# Binding the carrier domain of NotE with a helical minibinder

The surface covered by this binder was a mostly helical patch, with exposed valine, isoleucine and leucine side chains among polar and charged ones. It belonged to the carrier domain of the nonribosomal peptide synthetase NotE from Aspergillus sp.

Target sequence: PPTTATEHALQQLYADVLELPIMRISMEDSFVRLGGDSIMAVRLVGAARQAGLVLDIRDVLGTARLEEQARKATPVS

Starting binder, 84 residues: MSEEEELIAKAKEISRTAIGMFPEAVQNSRDQQVVLDVIEFALELIEEAEEEGLEDEELEKFERSLKKKKEKLERLIEEARRRQ

This is the structural model for those sequences.
């Protein structure tokens, strides 16, 4: 279960982009392990930016877990 | 699949995504930075393949295309910042 506001927000974004129920998405999952591809990754990063979070596309398309991405996310200035 | 084949395949996937999204990024400033990030990632993977001594004609074509697109997006992003 998410433990920060950022983890909650990112979990919801994952669910929206991947079209998965939010309960299927854990903090230990990576975007790619859940079935995300590069087009979906761009959608995630774009949606996150609109929600005020800057994500690194390299992490999204790599092995970084959701909690790592949430921890590294920075606010849009 | 070998590590070399995986690197080439990933570089091509990311390149195709960047190239495919580029026209929209030219039209919509909201998407420009994300697509630039994708282009930069693709070029990093291509450079890694070159450092490993891997030769692939399609990646060479992607590299040339992506470098031109990178320059275009960098200019568009800078122009948008100056308008603020």
């Amino acid at each position: 279960p998410p433990t920060t506001a950022t983890e909650h927000a990112l979990q919801q974004l994952y669910a929206d982009v991947l079209e998965l129920p939010i309960m299927r998405i854990s903090m230990e999952d990576s975007f790619v392990r859940l079935g995300g591809d590069s087009i979906m990754a761009v959608r995630l990063v774009g949606a996150a930016r609109q929600a005020g979070l800057v994500l690194d596309i390299r992490d999204v398309l790599g092995t970084a877990r959701l909690e790592e991405q949430a921890r590294k996310a920075t606010p849009v200035s | 699949m070998s590590e070399e084949e995986e690197l080439i395949a990933k570089a091509k996937e990311i390149s195709r995504t960047a190239i495919g999204m580029f026209p929209e990024a030219v039209q919509n400033s909201r998407d420009q930075q994300v697509v630039l990030d994708v282009i930069e990632f693709a070029l990093e993977l291509i450079e890694e393949a070159e450092e490993e001594g891997l030769e692939d004609e399609e990646l060479e074509k992607f590299e040339r295309s992506l470098k031109k697109k990178k320059e275009k997006l960098e200019r568009l992003i800078e122009e948008a910042r100056r308008r603020q």

All structures were computed, and the effect of each substitution was inferred from those predictions rather than measured.

At the start, the binder's first helix met target Ser38, Ile39, Val42 and Leu61. Its second helix lay against target Val42, Val45, Gln50, Ile57, Arg58 and Leu61. Each mutant was built from the running best and compared with it.

## 1. Q33P

When Q33P was modeled, the complex was stabilized, and the mutant became the running best. In the binder's second helix, both glutamine and proline only grazed target Arg49. Proline restricts the backbone and can suit the start of a helix, but the contacts did not explain the gain.

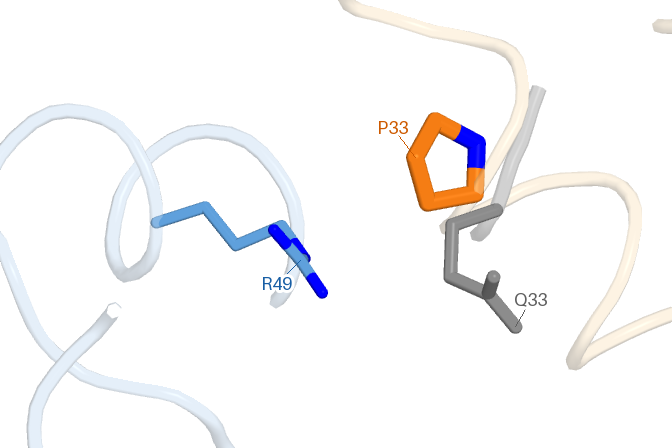
Q33P is shown beside target Arg49, with the old side chain gray, the new one orange and the target blue. These views use one predicted model apiece and draw its polar contacts as dashes; the text counts only contacts that most of the models share.

## 2. D31W

If D31W were made, binding would be expected to improve greatly, so it was carried forward with Q33P. The aspartate in the second helix had no lasting target contact, whereas tryptophan packed against target Val42 and Gly46. Glycine leaves room on a helix surface, which the broad indole ring plausibly filled. The gain came although binder Met21 left target Ile39 and binder Val34 left target Val42.

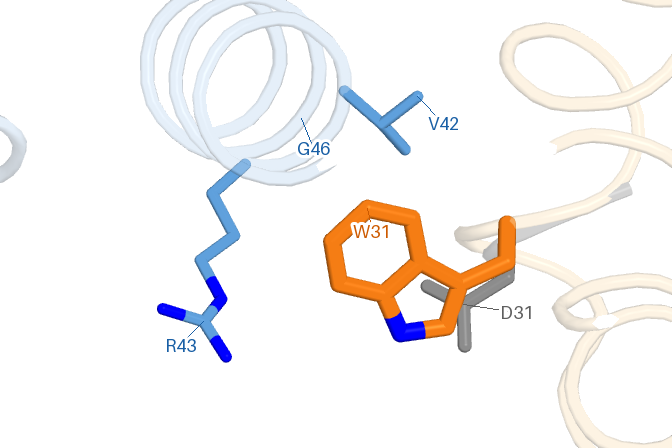
D31W is shown with target Val42, Arg43 and Gly46.

## 3. E24L

Mutant E24L gave about the same predicted affinity and was not kept. Neither side chain at this first-helix position engaged the target, so the added hydrophobic surface apparently had no partner.

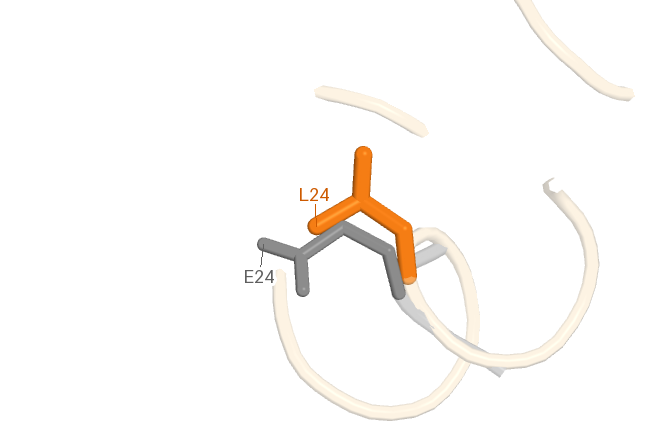
E24L is shown with no target residue near enough to draw.

## 4. F41A

Modeling F41A strongly destabilized the complex, and phenylalanine stayed. From the binder's second helix, Phe41 had rested on target Ile57, Arg58 and Leu61, while alanine reached only Arg58. Contacts along the first helix also shifted, with binder Lys10 moving its hydrogen bond from the backbone of target Leu61 to that of Arg58. The ring probably both buried nonpolar surface and helped seat the binder.

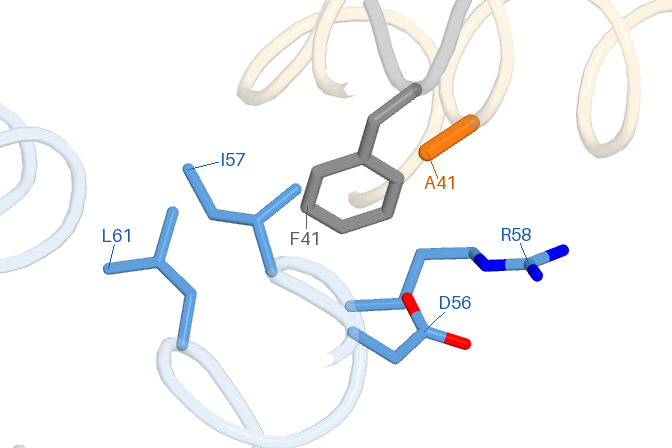
F41A is shown with target Asp56, Ile57, Arg58 and Leu61.

## 5. I39V

With I39V, binding was predicted to be essentially untouched, and the running best stood. The binder's own Ile39, in the second helix, made no steady contact with the target, and neither did the smaller valine.

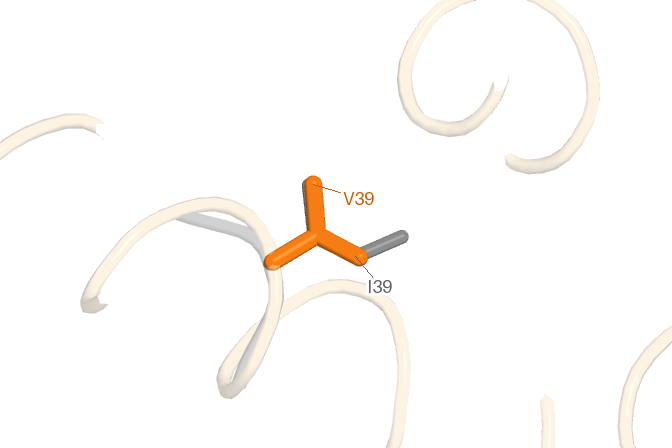
Binder substitution I39V is shown with no target residue in range.

## 6. K10Y

Mutant K10Y lost predicted affinity and was set aside. The first-helix lysine had donated a hydrogen bond to the backbone of target Leu61, a residue that tyrosine merely brushed. Binder Glu13, Thr17 and Val38 also lost packing against target Ser38, Ile39 and Ile57, respectively. A flexible amine probably reached that backbone more easily than a rigid phenol could.

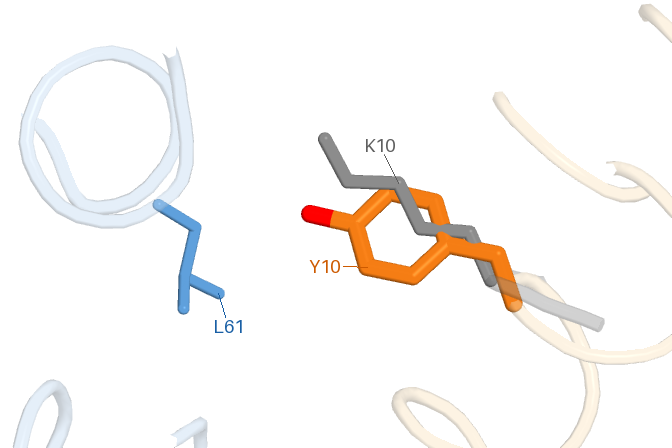
K10Y is shown beside target Leu61.

## 7. R30A

When R30A was modeled, the complex was largely unaffected, and the substitution was not adopted. The second-helix arginine had packed against target Gln50 and hydrogen-bonded to it. Alanine did neither, and binder Val38 also parted from target Ile57. These contacts thus seemed dispensable; an exposed hydrogen bond often adds little because water can replace it.

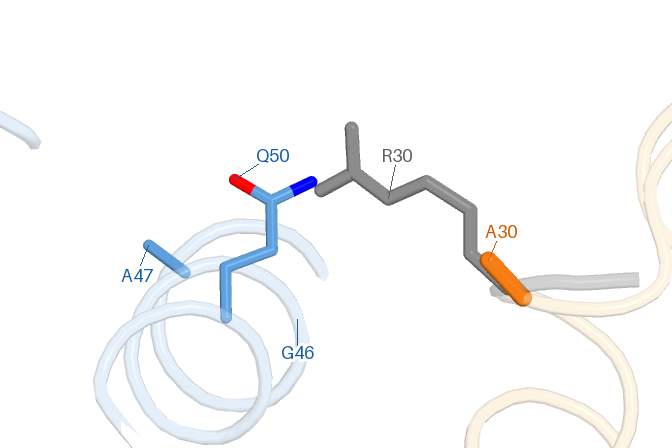
R30A is shown with target Gly46, Ala47 and Gln50.

## 8. R30E, P33A and V38M

If R30E, P33A and V38M were made together, binding would be expected to suffer, so none was kept. Along the binder's second helix, Glu30 gave up target Gln50 and only skimmed Arg49, while Ala33 lost the packing that proline by now had against Arg49.

Binder Met38 extended beyond target Ile57 to Val42 and Leu61, but binder Phe41 lost Ile57 and Arg58, and binder Glu13 approached the like-charged target Asp37. Methionine may have crowded the ring, though no single substitution could be blamed.

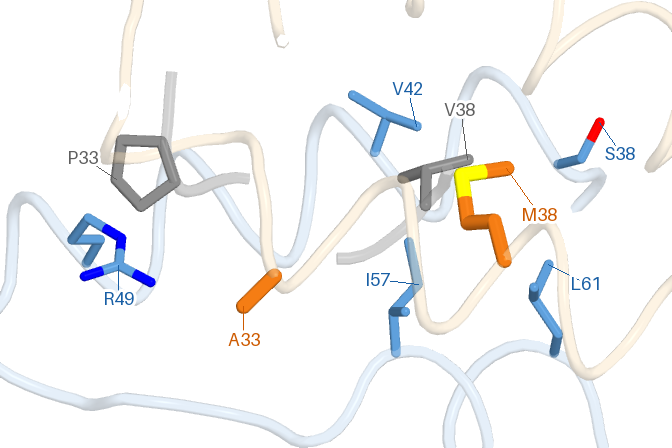
V38M and P33A are shown with target Ser38, Val42, Arg49, Ile57 and Leu61.

## 9. T17L

Mutant T17L brought a loss of predicted affinity, and threonine stayed. In the first helix, leucine preserved packing against target Ser38 and Ile39 and added Val42, but it could not make threonine's hydrogen bond to Ser38. Binder Glu13 also stopped packing against that serine. A small polar residue seemed to suit this spot better.

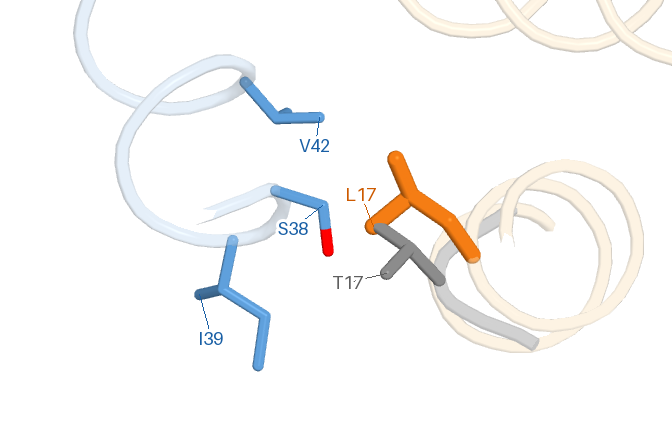
T17L is shown with target Ser38, Ile39 and Val42.

## 10. E44Q

When E44Q was modeled, the complex was destabilized, and the running best stood. The second-helix glutamate had formed a salt bridge with target Arg58, which glutamine reduced to a hydrogen bond. Binder Val38 also lost target Ile57. Since the two side chains are similar in shape, the missing charge was the likely cause.

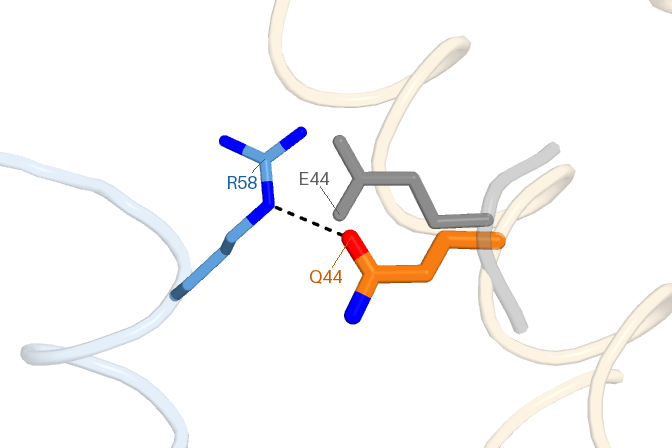
E44Q is shown beside target Arg58.

## 11. V34L, E40K and F41W

With V34L, E40K and F41W, binding was predicted to be severely compromised, and the mutant was dropped. In the binder's second helix, Val34 had lain against target Val45, Glu40 had grazed Arg58, and Phe41 had covered Ile57, Arg58 and Leu61. The mutant could not be placed reliably, so its contacts were unknown. Excess bulk, or a positive charge near target Arg58, might have contributed.

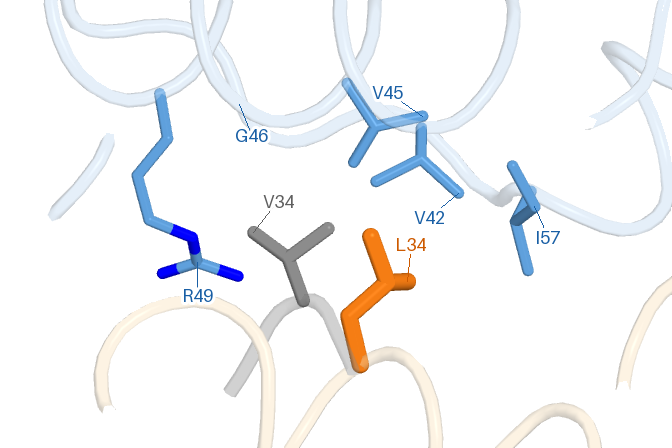
V34L is shown with target Val42, Val45, Gly46, Arg49 and Ile57.

## 12. K10F, V34K and F41S

Combining K10F, V34K and F41S gave a large loss of predicted affinity, and none was retained. The binder sat differently on the target. Its residue 10 moved from target Leu61 to Val42 and Arg43, residue 34 from Val45 to Leu61, and residue 41 from the patch around Ile57 to Ile39. Putting polar groups on a nonpolar face may have undone the original arrangement, but the effects were not separated.

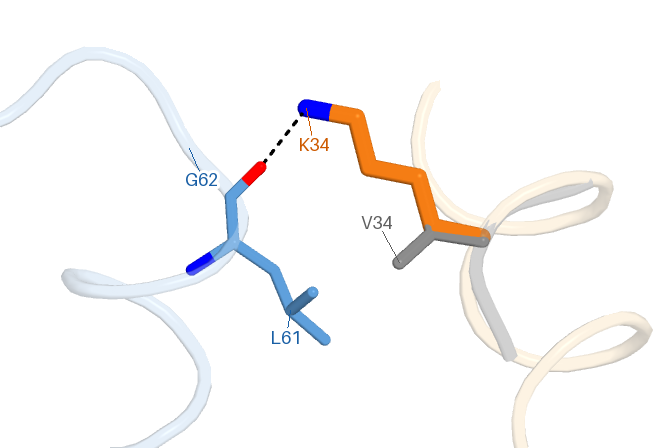
V34K is shown with target Leu61 and Gly62, with the old binder superimposed on the new pose.

## 13. E13N, I14M and M21F

When E13N, I14M and M21F were modeled, the complex was stabilized, and this mutant became the running best. In the binder's first helix, Asn13 kept glutamate's hydrogen bond to target Ser38, though not its packing. Met14 settled against target Leu61, which isoleucine had scarcely reached. Phe21 spread over target Ile39, Val42 and Arg43, where methionine had met only Val42.

Binder Lys10 and Phe41 both lost their contacts with target Leu61, and binder Val38 shifted from target Ile57 to Val42. Broader nonpolar packing plausibly outweighed the losses, but the credit belonged to the set.

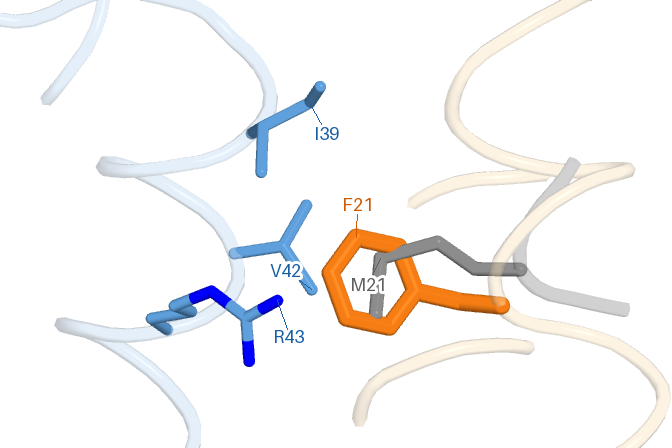
M21F is shown with target Ile39, Val42 and Arg43.

## 14. D37E, E40K and F41R

If D37E, E40K and F41R were made, binding would be expected to fall sharply, so the running best stood. In the second helix, binder Asp37 had formed a salt bridge with target Arg58 despite lying near target Asp56. Binder Glu40 had brushed that arginine, and Phe41 had packed against it and Ile57. No dependable arrangement emerged for the mutant, although repulsion between the new positive charges and target Arg58 was a reasonable suspicion.

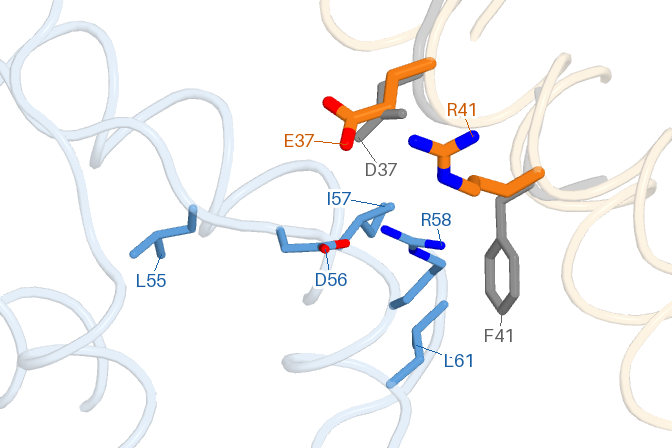
D37E and F41R are shown with target Leu55, Asp56, Ile57, Arg58 and Leu61.

## 15. F41Y

Mutant F41Y was roughly level in predicted affinity and was not carried forward. Tyrosine lay against target Ile57 and Arg58 just as phenylalanine had. Together with F41A, this suggested that the ring mattered and that an added hydroxyl was tolerated.

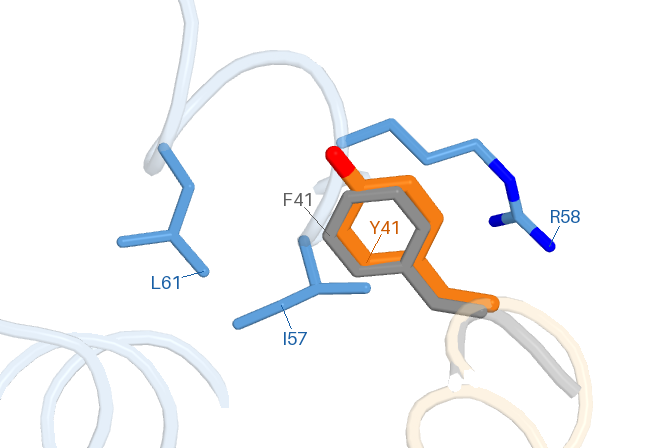
F41Y is shown with target Ile57, Arg58 and Leu61.

## 16. E3P, Q27R and E55K

Modeling E3P, Q27R and E55K left the complex about as stable as before, and none was kept. Binder positions 3 and 27 lay in the first helix and position 55 in a loop. None held a steady target contact before or after, which probably explained the indifference to charge.

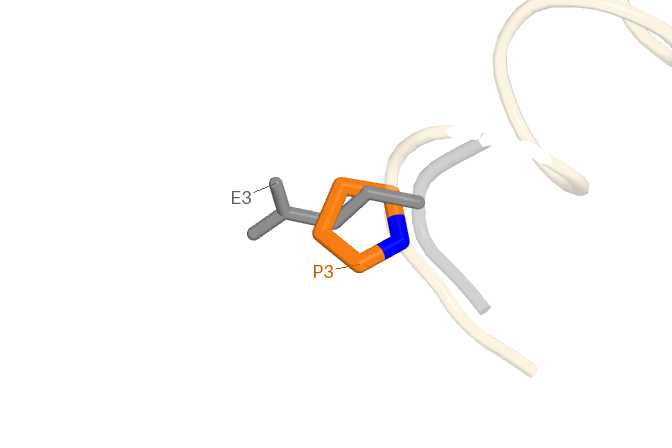
E3P is shown with no target residue close enough to include.

## The best design and what the target favored

The overall best carried E13N, I14M, M21F, D31W and Q33P. It was predicted to bind far better than the start, and its interface was modeled with confidence.

Final sequence: MSEEEELIAKAKNMSRTAIGFFPEAVQNSRWQPVVLDVIEFALELIEEAEEEGLEDEELEKFERSLKKKKEKLERLIEEARRRQ

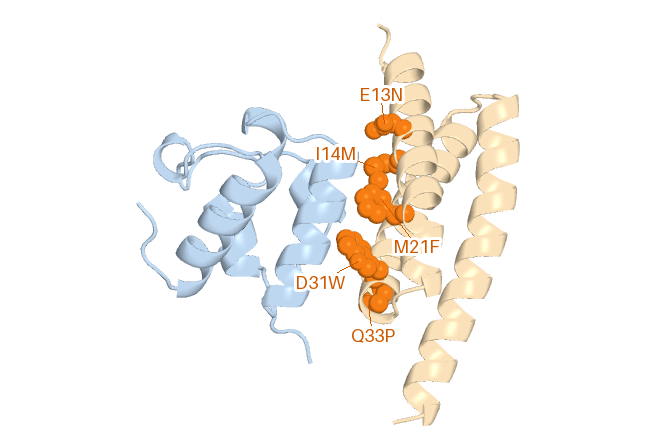
The final complex is shown with the target pale blue, the binder pale orange and the substituted side chains as orange spheres.

The predictions favored aromatic rings on the binder's second helix: tryptophan at 31 over target Gly46, and phenylalanine or tyrosine at 41 against target Ile57 and Arg58. Between them, proline was preferred to glutamine at 33, while valines at 34 and 38 covered target Val45 and Val42. Target Arg58 appeared to want acidic partners, with direct support for binder Glu44 and a further salt bridge from binder Asp37.

On the first helix, the predictions favored threonine over leucine at 17, beside target Ser38. They also favored, as a group, Asn13 bonding to that serine, Met14 on target Leu61 and Phe21 across target Ile39, Val42 and Arg43. Binder positions 3, 24, 27, 30, 39 and 55 tolerated change without gain.

The changes to avoid, by these predictions, were removing the ring at 41, neutralizing 44 and placing tyrosine at 10, at least while lysine there bonded to the target. Combined substitutions argued more tentatively against larger side chains at 34 and 38, tryptophan at 41 and positive charge facing target Arg58.